# Antibody recognition of a DUF4339 domain-containing protein

The target is a DUF4339 domain-containing protein from Xanthomonas citri.

Target sequence: MTQWYYADAQRQRQGPVDTDTLRAHLTQGIVDRSSLVWREGLAQWVALHEVEGELGFGGAAPAAVPEASGPMPADATR

Starting antibody Fv, with heavy (HC) and light (LC) chains each numbered sequentially: VH: EVQLVQSGAEVKKPGSSVKVSCKASGYTFTSKDMHWVRQAPGQGLEWIGYISPKDGTTKYAQKFQGRVTLTSDKSTSTAYMELSSLRSEDTAVYYCARALGHGQGFDVWGQGTTVTVSS VL: DIQMTQSPSSLSASVGDRVTITCRASEHIYNFLSWYQQKPGKVPKLLIYNAKILLEGVPSRFSGSGSGTDFTLTISSLQPEDVATYYCQHNFLTDFTFGQGTRLEIK

Predicted starting complex, target first:
């Protein structure tokens, strides 16, 4: 299960949250495409739009449910 | 070729304010956060805060909240630190320093600006 | 707020010695840890970022290790020019606190 950290509107670090929760935050406006996010494996914090593929955005009828953001290698126990 | 050049030394009285400038060259000013760090004589490094020149976002260390203001001017590639209500404990060398990336270290430092607060 | 504690506060060692300096974070900071060298009268210099990555131009005798809360800077064979104060710093976005520093001298 991928664990994401993100920066809120006050640049305060939040998380960790799973990918589904981070997607929900984007939909709800808690974060936006320019918000800094991070997960293990990234060398630095990046803008959310730089990891849209990992979040399941890419025309995959996301209304078809974001759980398809399958496990990351760090979640090998699954 | 990347440089941060700071304004000159200041001698200030208690209760006054100081504004230190830091002019950046050799890179895209808005691409990296600018941090401020101070060092009192014989003491360690103390983080003050940062500004993101892209959108003006700032974050300050709790100790300086309410006394420090960080600003920047994109048109001149210059960052500024203003510290108010100065006291003798604020005597220090003040550095600007560029972050390598978000959550990474400070790879380029200014030469430092000595601020002396004395009555 | 994350506290960074360095150990030791100072040390003396001979040229050629292996030197180890430690840094402990009060909270888990993954690999968001940097090491700096400050020679007397000079500005600080970044040596290592992301706990283990040497900045270009830093001599290979310097190395970093650790993750989470416990981190180590190692100088494999101390040289006379390594006389400096060394600082760790966490960079986990919200704040950027430095350790109190470790002064390294040559015997």
């Amino acid at each position: 299960m991928t664990q994401w950290y993100y920066a809120d509107a006050q640049r305060q670090r939040q998380g960790p949250v799973d990918t589904d929760t981070l997607r929900a935050h984007l939909t709800q406006g808690i974060v936006d495409r320019s918000s800094l996010v991070w997960r293990e494996g990234l060398a630095q914090w990046v803008a959310l739009h730089e990891v849209e593929g990992e979040l399941g955005f890419g025309g995959a009828a996301p209304a078809a449910v974001p759980e398809a953001s399958g496990p990351m290698p760090a979640d090998a126990t699954r | 070729e990347v440089q941060l050049v700071q304004s000159g030394a200041e001698v200030k009285k208690p209760g006054s304010s100081v504004k230190v400038s830091c002019k950046a060259s050799g890179y895209t000013f808005t691409s990296k956060d600018m941090h401020w760090v101070r060092q009192a004589p014989g003491q360690g490094l103390e983080w003050i805060g940062y500004i993101s020149p892209k959108d003006g976002t700032t974050k300050y260390a709790q100790k300086f909240q309410g006394r420090v203001t960080l600003t920047s001017d994109k048109s001149t590639s210059t960052a500024y630190m203003e510290l108010s209500s100065l006291r003798s404990e604020d005597t220090a060398v003040y550095y600007c320093a560029r972050a390598l990336g978000h959550g990474q270290g400070f790879d380029v430092w200014g030469q430092g600006t000595t601020v002396t607060v004395s009555s | 707020d994350i506290q960074m504690t360095q150990s030791p506060s100072s040390l003396s060692a001979s040229v050629g010695d292996r030197v180890t300096i430690t840094c402990r974070a009060s909270e888990h900071i993954y690999n968001f840890l940097s090491w700096y060298q400050q020679k007397p009268g000079k500005v600080p210099k970044l040596l290592i970022y992301n706990a283990k990555i040497l900045l270009e131009g830093v001599p290979s005798r310097f190395s970093g290790s650790g993750s989470g809360t416990d981190f180590t800077l190692t100088i494999s064979s101390l040289q006379p020019e390594d006389v400096a104060t060394y600082y760790c710093q966490h960079n986990f976005l919200t704040d950027f606190t430095f350790g109190q520093g470790t002064r390294l001298e040559i015997k």

All structures and effects on binding described here come from computation, not experiment.

## Trial 1. LC Glu56 and LC Phe92

Aspartate stands in place of both LC Glu56, which has no steady target contact, and LC Phe92, which packs against target Tyr5, Arg13, Trp38 and Trp45 and hydrogen-bonds to Arg13 through its backbone. The pair is predicted to strengthen binding and becomes the parent sequence.

LC Asp92 forms a salt bridge with target Arg13 and a hydrogen bond to Trp45, while LC Asp56 makes no steady contact. The pose shifts, and HC Thr57 and Lys59 lose their contacts with target Arg11 and Gln12. Charge pairing plausibly outweighs the lost packing, although the two mutations are not separated.

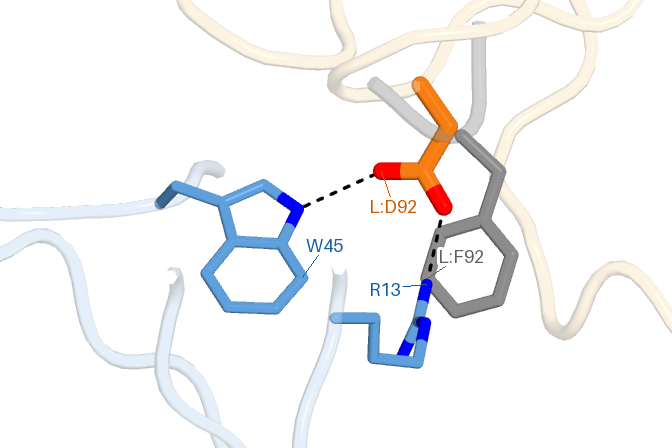
Aspartate in place of LC Phe92 near target Arg13 and Trp45, with the old side chain gray, the new one orange and target residues blue. Each close-up shows one of several predicted models, with close polar atoms joined by dashes; a bond that most other predictions lack is treated as absent in the text.

## Trial 2. HC Tyr50 and HC Ser52

Tryptophan goes in place of HC Tyr50, which lies against target Arg11, and asparagine in place of HC Ser52, which only grazes that residue. Their predicted effect is to boost binding, and both join the parent sequence.

The contacts stay much the same. The broader indole may offer the arginine a better cation–π surface, but neither mutation can be credited alone.

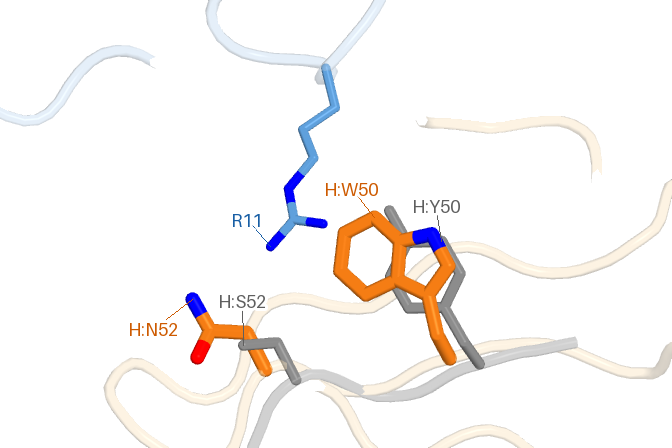
Tryptophan in place of HC Tyr50 and asparagine in place of HC Ser52, with target Arg11.

## Trial 3. HC Gly103 and LC Tyr30

Here aspartate in place of HC Gly103 and isoleucine in place of LC Tyr30 are examined. The glycine brushes target Trp45; the tyrosine hydrogen-bonds to target Tyr5 and rests against Tyr5, Arg13 and Trp38. Predicted binding is greatly diminished, and the parent sequence stands.

LC Ile30 keeps the packing but cannot make the hydrogen bond. HC Asp103 bonds to target Trp45, yet in the shifted pose HC His102 and LC Asp92 lose their own hydrogen bonds to it. The new side chain may displace better interactions.

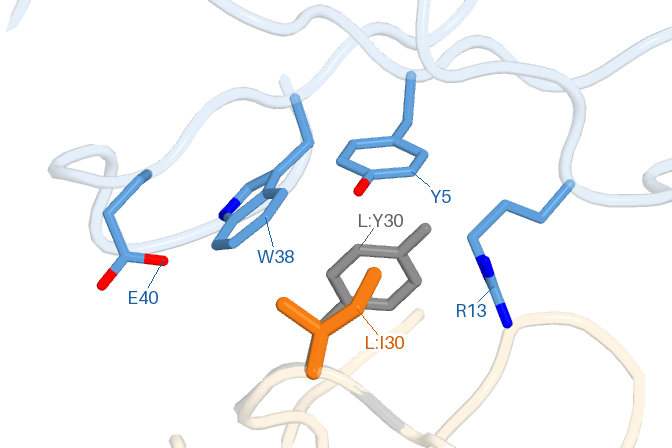
Isoleucine in place of LC Tyr30, with target Tyr5, Arg13, Trp38 and Glu40.

## Trial 4. HC His102

HC His102, in CDR-H3, packs against target Leu36 and Trp45 and shares a backbone-to-backbone hydrogen bond with Trp45. With glutamine in its place, the binder is a weaker predicted hit than the parent sequence and is set aside.

Glutamine retains these contacts and adds a hydrogen bond to target Arg11, so no lost contact explains the result. A flat, rigid ring may simply fit this surface better.

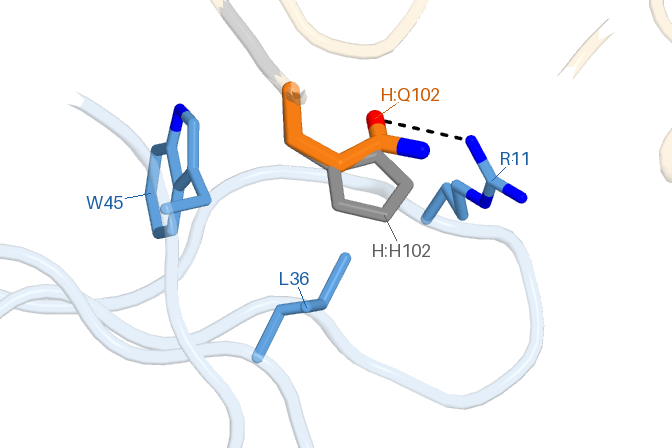
Glutamine in place of HC His102, with target Arg11, Leu36 and Trp45.

## Trial 5. HC Thr57

HC Thr57, in CDR-H2, now has no steady contact with the target. With asparagine in its place, the binder is expected to track the parent sequence closely, and threonine stays.

Asparagine finds no lasting partner either, which probably explains why this exchange of small polar residues matters little.

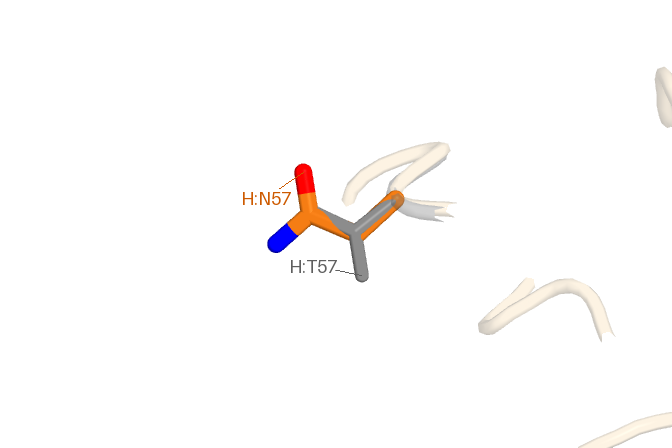
Asparagine in place of HC Thr57, with no target residue close enough to draw.

## Trial 6. LC Tyr30 and LC Leu93

Histidine is put in place of LC Tyr30, the hydrogen-bond partner of target Tyr5, and asparagine in place of LC Leu93, which contacts target Ala7, Arg11 and Trp45. The pair sharply weakens predicted binding and is dropped.

No reliable pose emerges, so new contacts cannot be described. Smaller, more polar side chains may cover these largely aromatic patches poorly.

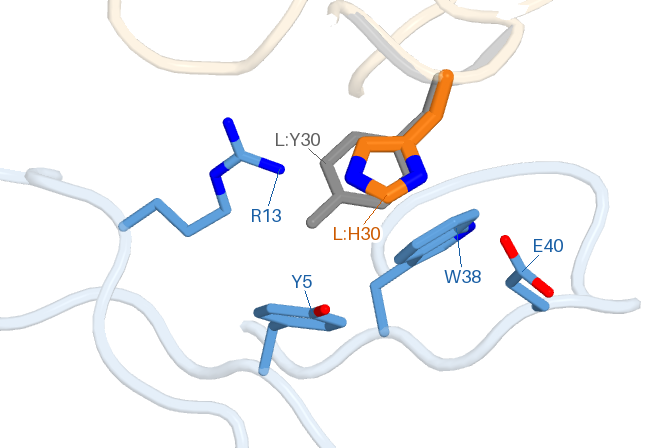
Histidine in place of LC Tyr30, laid onto the earlier pose, with target Tyr5, Arg13, Trp38 and Glu40.

## Trial 7. LC Phe32

LC Phe32, in CDR-L1, lies against both target Trp38 and Trp45. What isoleucine in its place does is reduce predicted binding, so phenylalanine is kept.

Isoleucine reaches only Trp38. The pose shifts: LC Tyr30 trades target Arg13 for Glu40, and LC Thr94 leaves target Arg11. Spanning both tryptophans appears to need the breadth of a ring.

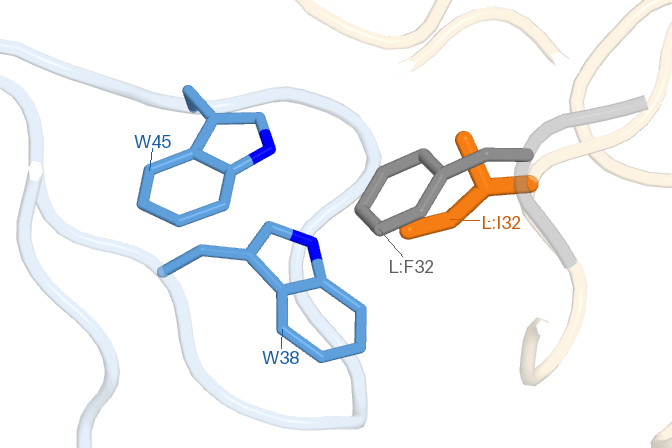
Isoleucine in place of LC Phe32, with target Trp38 and Trp45.

## Trial 8. HC Asp33 and LC Asp92

This trial examines tyrosine in place of HC Asp33, which forms a salt bridge with target Arg11, and arginine in place of LC Asp92, which hydrogen-bonds to target Trp45. Computed binding is severely diminished, and both aspartates remain.

The complex cannot be modelled with confidence. Target Arg11 loses its counter-charge while a positive charge arrives near Arg13, and either could be responsible.

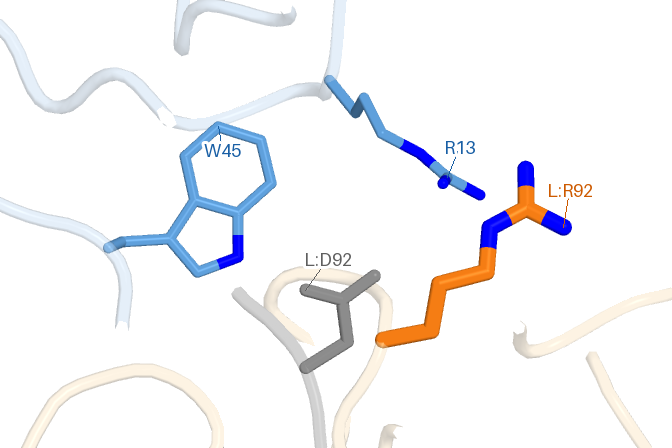
Arginine in place of LC Asp92, laid onto the earlier pose, with target Arg13 and Trp45.

## Trial 9. HC His102 and LC Asp92

Proline goes in place of HC His102 and histidine in place of LC Asp92. Both original residues hydrogen-bond to target Trp45, HC His102 through its backbone. The variant is a far weaker predicted hit than the parent sequence and is discarded.

Its pose is uncertain. Proline has no backbone NH and constrains the loop, while histidine lacks aspartate's negative charge, so both holds on Trp45 may suffer.

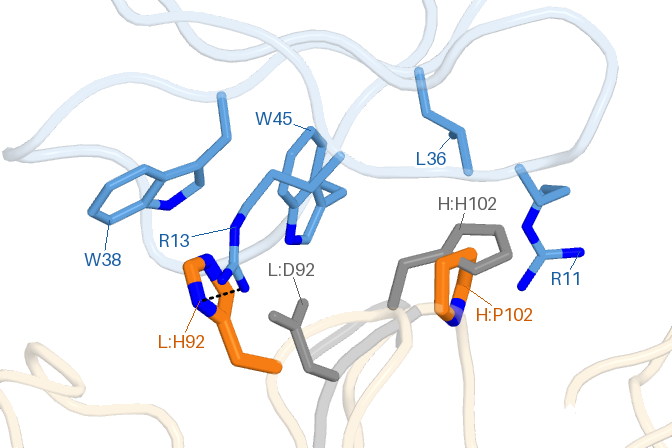
Proline in place of HC His102 and histidine in place of LC Asp92, with target Arg11, Arg13, Leu36, Trp38 and Trp45.

## Trial 10. HC Asn52

HC Asn52 sits at the fringe of the site, just touching target Arg11. With glycine in its place, the binder is expected to underperform the parent sequence, which keeps asparagine.

Glycine also grazes target Arg11, but LC Leu93 loses its packing there. The contacts offer little explanation; glycine may loosen CDR-H2 around the arginine.

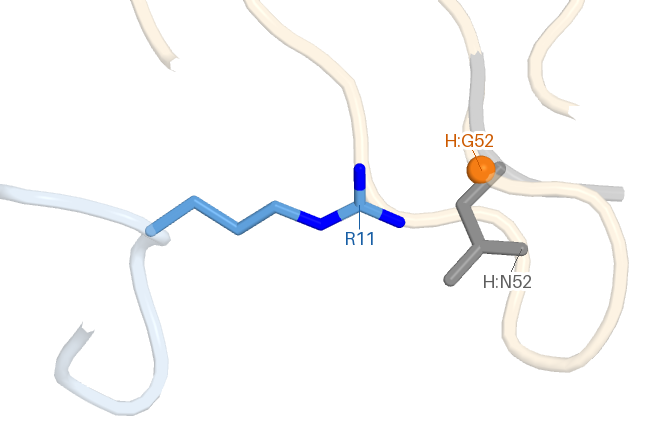
Glycine in place of HC Asn52, with target Arg11.

## Trial 11. HC Gln104

HC Gln104 hydrogen-bonds to the backbone of target Ala43 and leans on Gln44. Threonine in its place strengthens predicted binding and enters the parent sequence.

Threonine keeps the packing on Gln44, but both this position and LC Asn50 lose their hydrogen bonds to Ala43. The contacts therefore do not account for the gain. A short, branched side chain may cost less to immobilize.

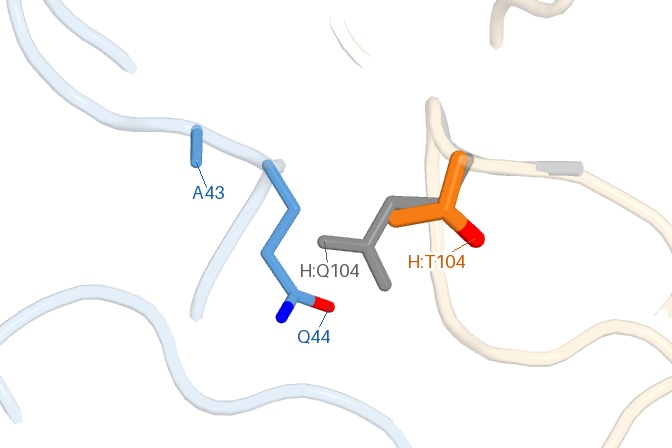
Threonine in place of HC Gln104, with target Ala43 and Gln44.

## Trial 12. HC Leu100 and HC Gly101

Valine is introduced in place of HC Leu100, whose backbone hydrogen-bonds to that of target Ala74, and serine in place of HC Gly101, which skims target Gln44 and Ala74. Their modelled effect is to reduce binding, and neither is kept.

HC Ser101 hydrogen-bonds to target Gln44, and HC Val100, LC Tyr49 and LC Leu55 pack against target Met72. The backbone bond to Ala74 disappears, however, and the added contacts may not repay its loss.

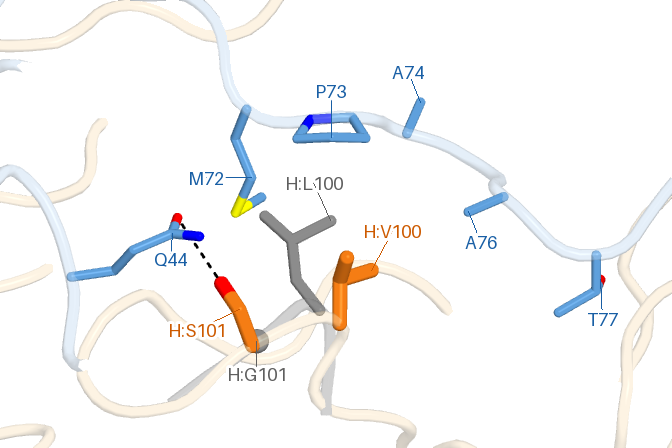
Valine in place of HC Leu100 and serine in place of HC Gly101, with target Gln44, Met72, Pro73, Ala74, Ala76 and Thr77.

## Trial 13. HC Gly103

Here aspartate in place of HC Gly103 is examined alone. The glycine lightly touches target Ala43 and Trp45. Predicted binding is greatly diminished, and glycine stays.

Aspartate packs against target Gln44 and Trp45 and bonds to the Trp45 backbone. HC His102 gains a hydrogen bond to target Arg11 but loses both its packing and its backbone bond with Trp45. Aspartate thus seems to crowd out its neighbor, which could also explain much of trial 3.

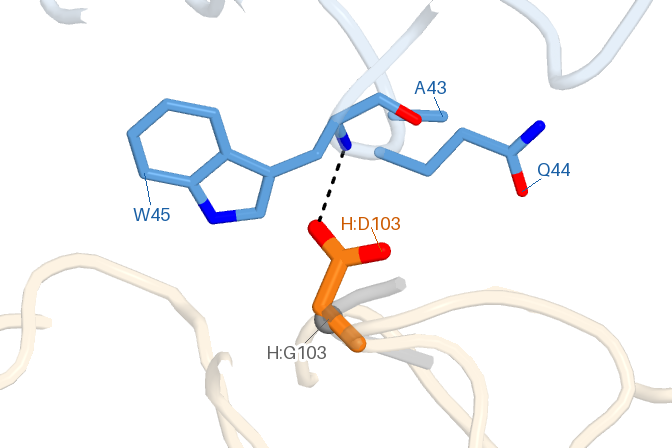
Aspartate in place of HC Gly103, with target Ala43, Gln44 and Trp45.

## Trial 14. HC Asp107 and LC Tyr30

Phenylalanine goes in place of HC Asp107, which has no steady target contact, and threonine in place of LC Tyr30, which bonds to target Tyr5 and contacts Arg13, Trp38 and Glu40. This binder is a weaker predicted hit, and the parent sequence is unchanged.

HC Phe107 makes no steady contact. LC Thr30 still packs, but hydrogen-bonds to target Arg13 instead of Tyr5, and the shifted light chain gains contacts with target Glu40, Leu42 and Ala43. The lost tyrosine, a disturbed CDR-H3 base, or both may be the cause.

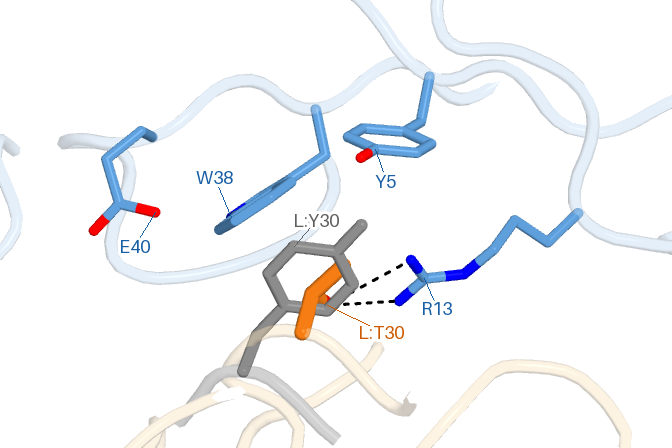
Threonine in place of LC Tyr30, with target Tyr5, Arg13, Trp38 and Glu40.

## Trial 15. HC Lys32

HC Lys32, in CDR-H1, just reaches target Ala74 and Asp75. With tyrosine in its place, predicted binding tracks the parent sequence closely, and lysine is retained.

Tyrosine settles against target Asp75, LC Tyr49 meets target Pro71, and HC His102 bonds to target Arg11. Extra packing on the target's C-terminal stretch seems to be worth little, perhaps because that stretch is flexible.

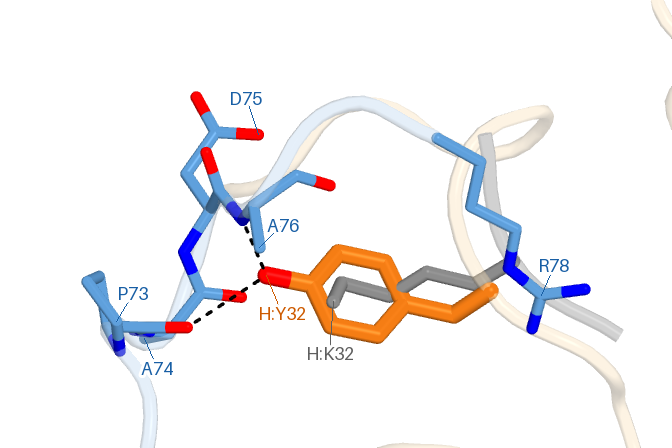
Tyrosine in place of HC Lys32, with target Pro73, Ala74, Asp75, Ala76 and Arg78.

## Trial 16. HC Trp50 and LC Asp92

Tyrosine returns in place of HC Trp50, which lies against target Arg11, and serine goes in place of LC Asp92, the partner of target Arg13 and Trp45. Together they markedly weaken predicted binding and are not adopted.

HC Tyr50 still contacts Arg11, whereas LC Ser92 holds nothing steadily. The lost salt bridge and hydrogen bond are the likelier cause, though the smaller ring may contribute.

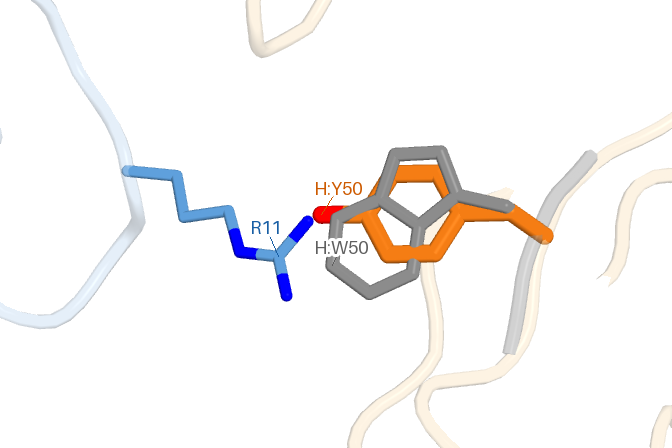
Tyrosine in place of HC Trp50, with target Arg11.

## Trial 17. HC Arg98 and LC Asp56

Valine is put in place of HC Arg98, at the base of CDR-H3, and glutamate in place of LC Asp56. Neither original residue steadily contacts the target. The computed effect is a steep reduction in binding, and the parent sequence stands.

The new residues also make no steady contact, but the pose shifts and HC His102 loses its hold on target Leu36 and Trp45. An arginine here often braces CDR-H3, so the damage may be indirect. The LC mutation cannot be excluded.

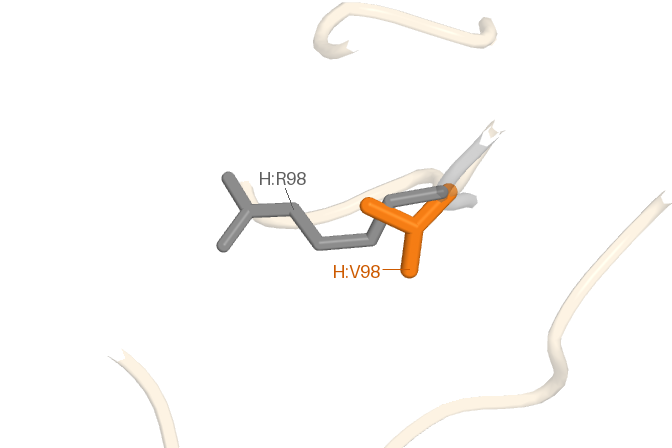
Valine in place of HC Arg98, with no target residue close enough to draw.

## Trial 18. HC Asp33 and LC Asp92

Here glutamate in place of HC Asp33 and tyrosine in place of LC Asp92 are examined. These aspartates form salt bridges with target Arg11 and Arg13, respectively. Predicted binding is greatly diminished, and neither mutation is kept.

No dependable pose is found. Glutamate preserves the charge but may overreach, while tyrosine exchanges charge for bulk; their effects cannot be separated.

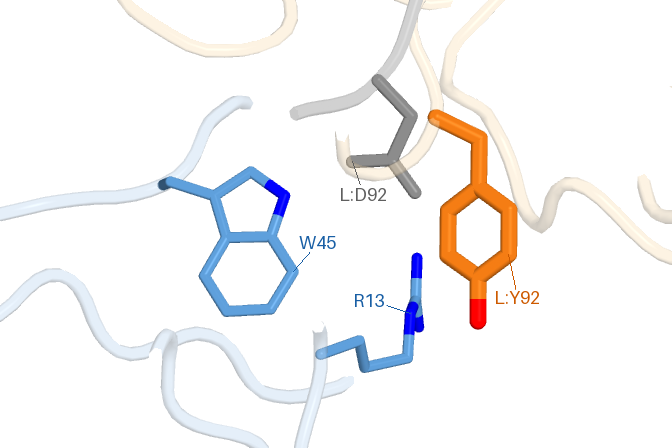
Tyrosine in place of LC Asp92, laid onto the earlier pose, with target Arg13 and Trp45.

## The resulting design

The best design is that of trial 11, carrying HC Trp50, Asn52 and Thr104 and LC Asp56 and Asp92. It has a confidently modelled interface and is predicted to bind far better than the starting antibody.

Final sequence: VH: EVQLVQSGAEVKKPGSSVKVSCKASGYTFTSKDMHWVRQAPGQGLEWIGWINPKDGTTKYAQKFQGRVTLTSDKSTSTAYMELSSLRSEDTAVYYCARALGHGTGFDVWGQGTTVTVSS VL: DIQMTQSPSSLSASVGDRVTITCRASEHIYNFLSWYQQKPGKVPKLLIYNAKILLDGVPSRFSGSGSGTDFTLTISSLQPEDVATYYCQHNDLTDFTFGQGTRLEIK

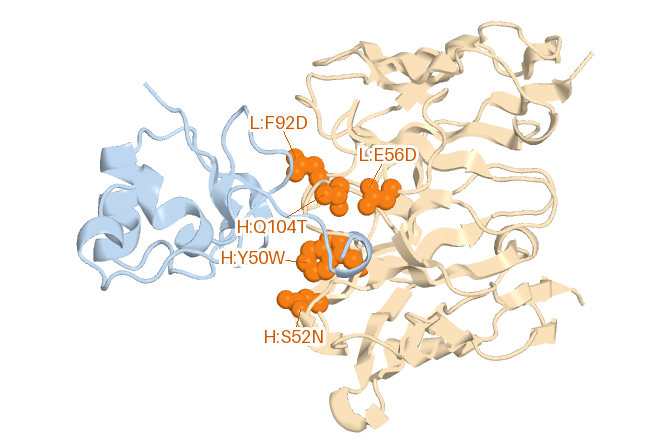
The whole final complex, with the target pale blue, the binder pale orange and side chains that differ from the start as orange spheres.

## What the target asks of a binder

The predictions favor an aspartate facing each of two target arginines: HC Asp33 for Arg11 and LC Asp92 for Arg13, the latter also bonding to Trp45. Every variant replacing either fares much worse, though always alongside a second mutation. Around target Arg11, they favor HC Trp50 paired with Asn52.

The target's aromatic surface appears to prefer rings and nonpolar bulk: LC Phe32 across Trp38 and Trp45, LC Tyr30 bonded to Tyr5, HC His102 against Leu36 and Trp45, and, less certainly, LC Leu93 over Ala7 and Trp45. In CDR-H3, the predictions favor glycine at HC 103, a compact threonine at HC 104 and intact backbone bonds to target Trp45 and Ala74.

They argue against removing the acidic anchors, replacing the rings at HC 102 and LC 30 and 32, crowding HC 103, and possibly disturbing the base of CDR-H3. Added contacts at the edge of the site do not by themselves improve predicted binding.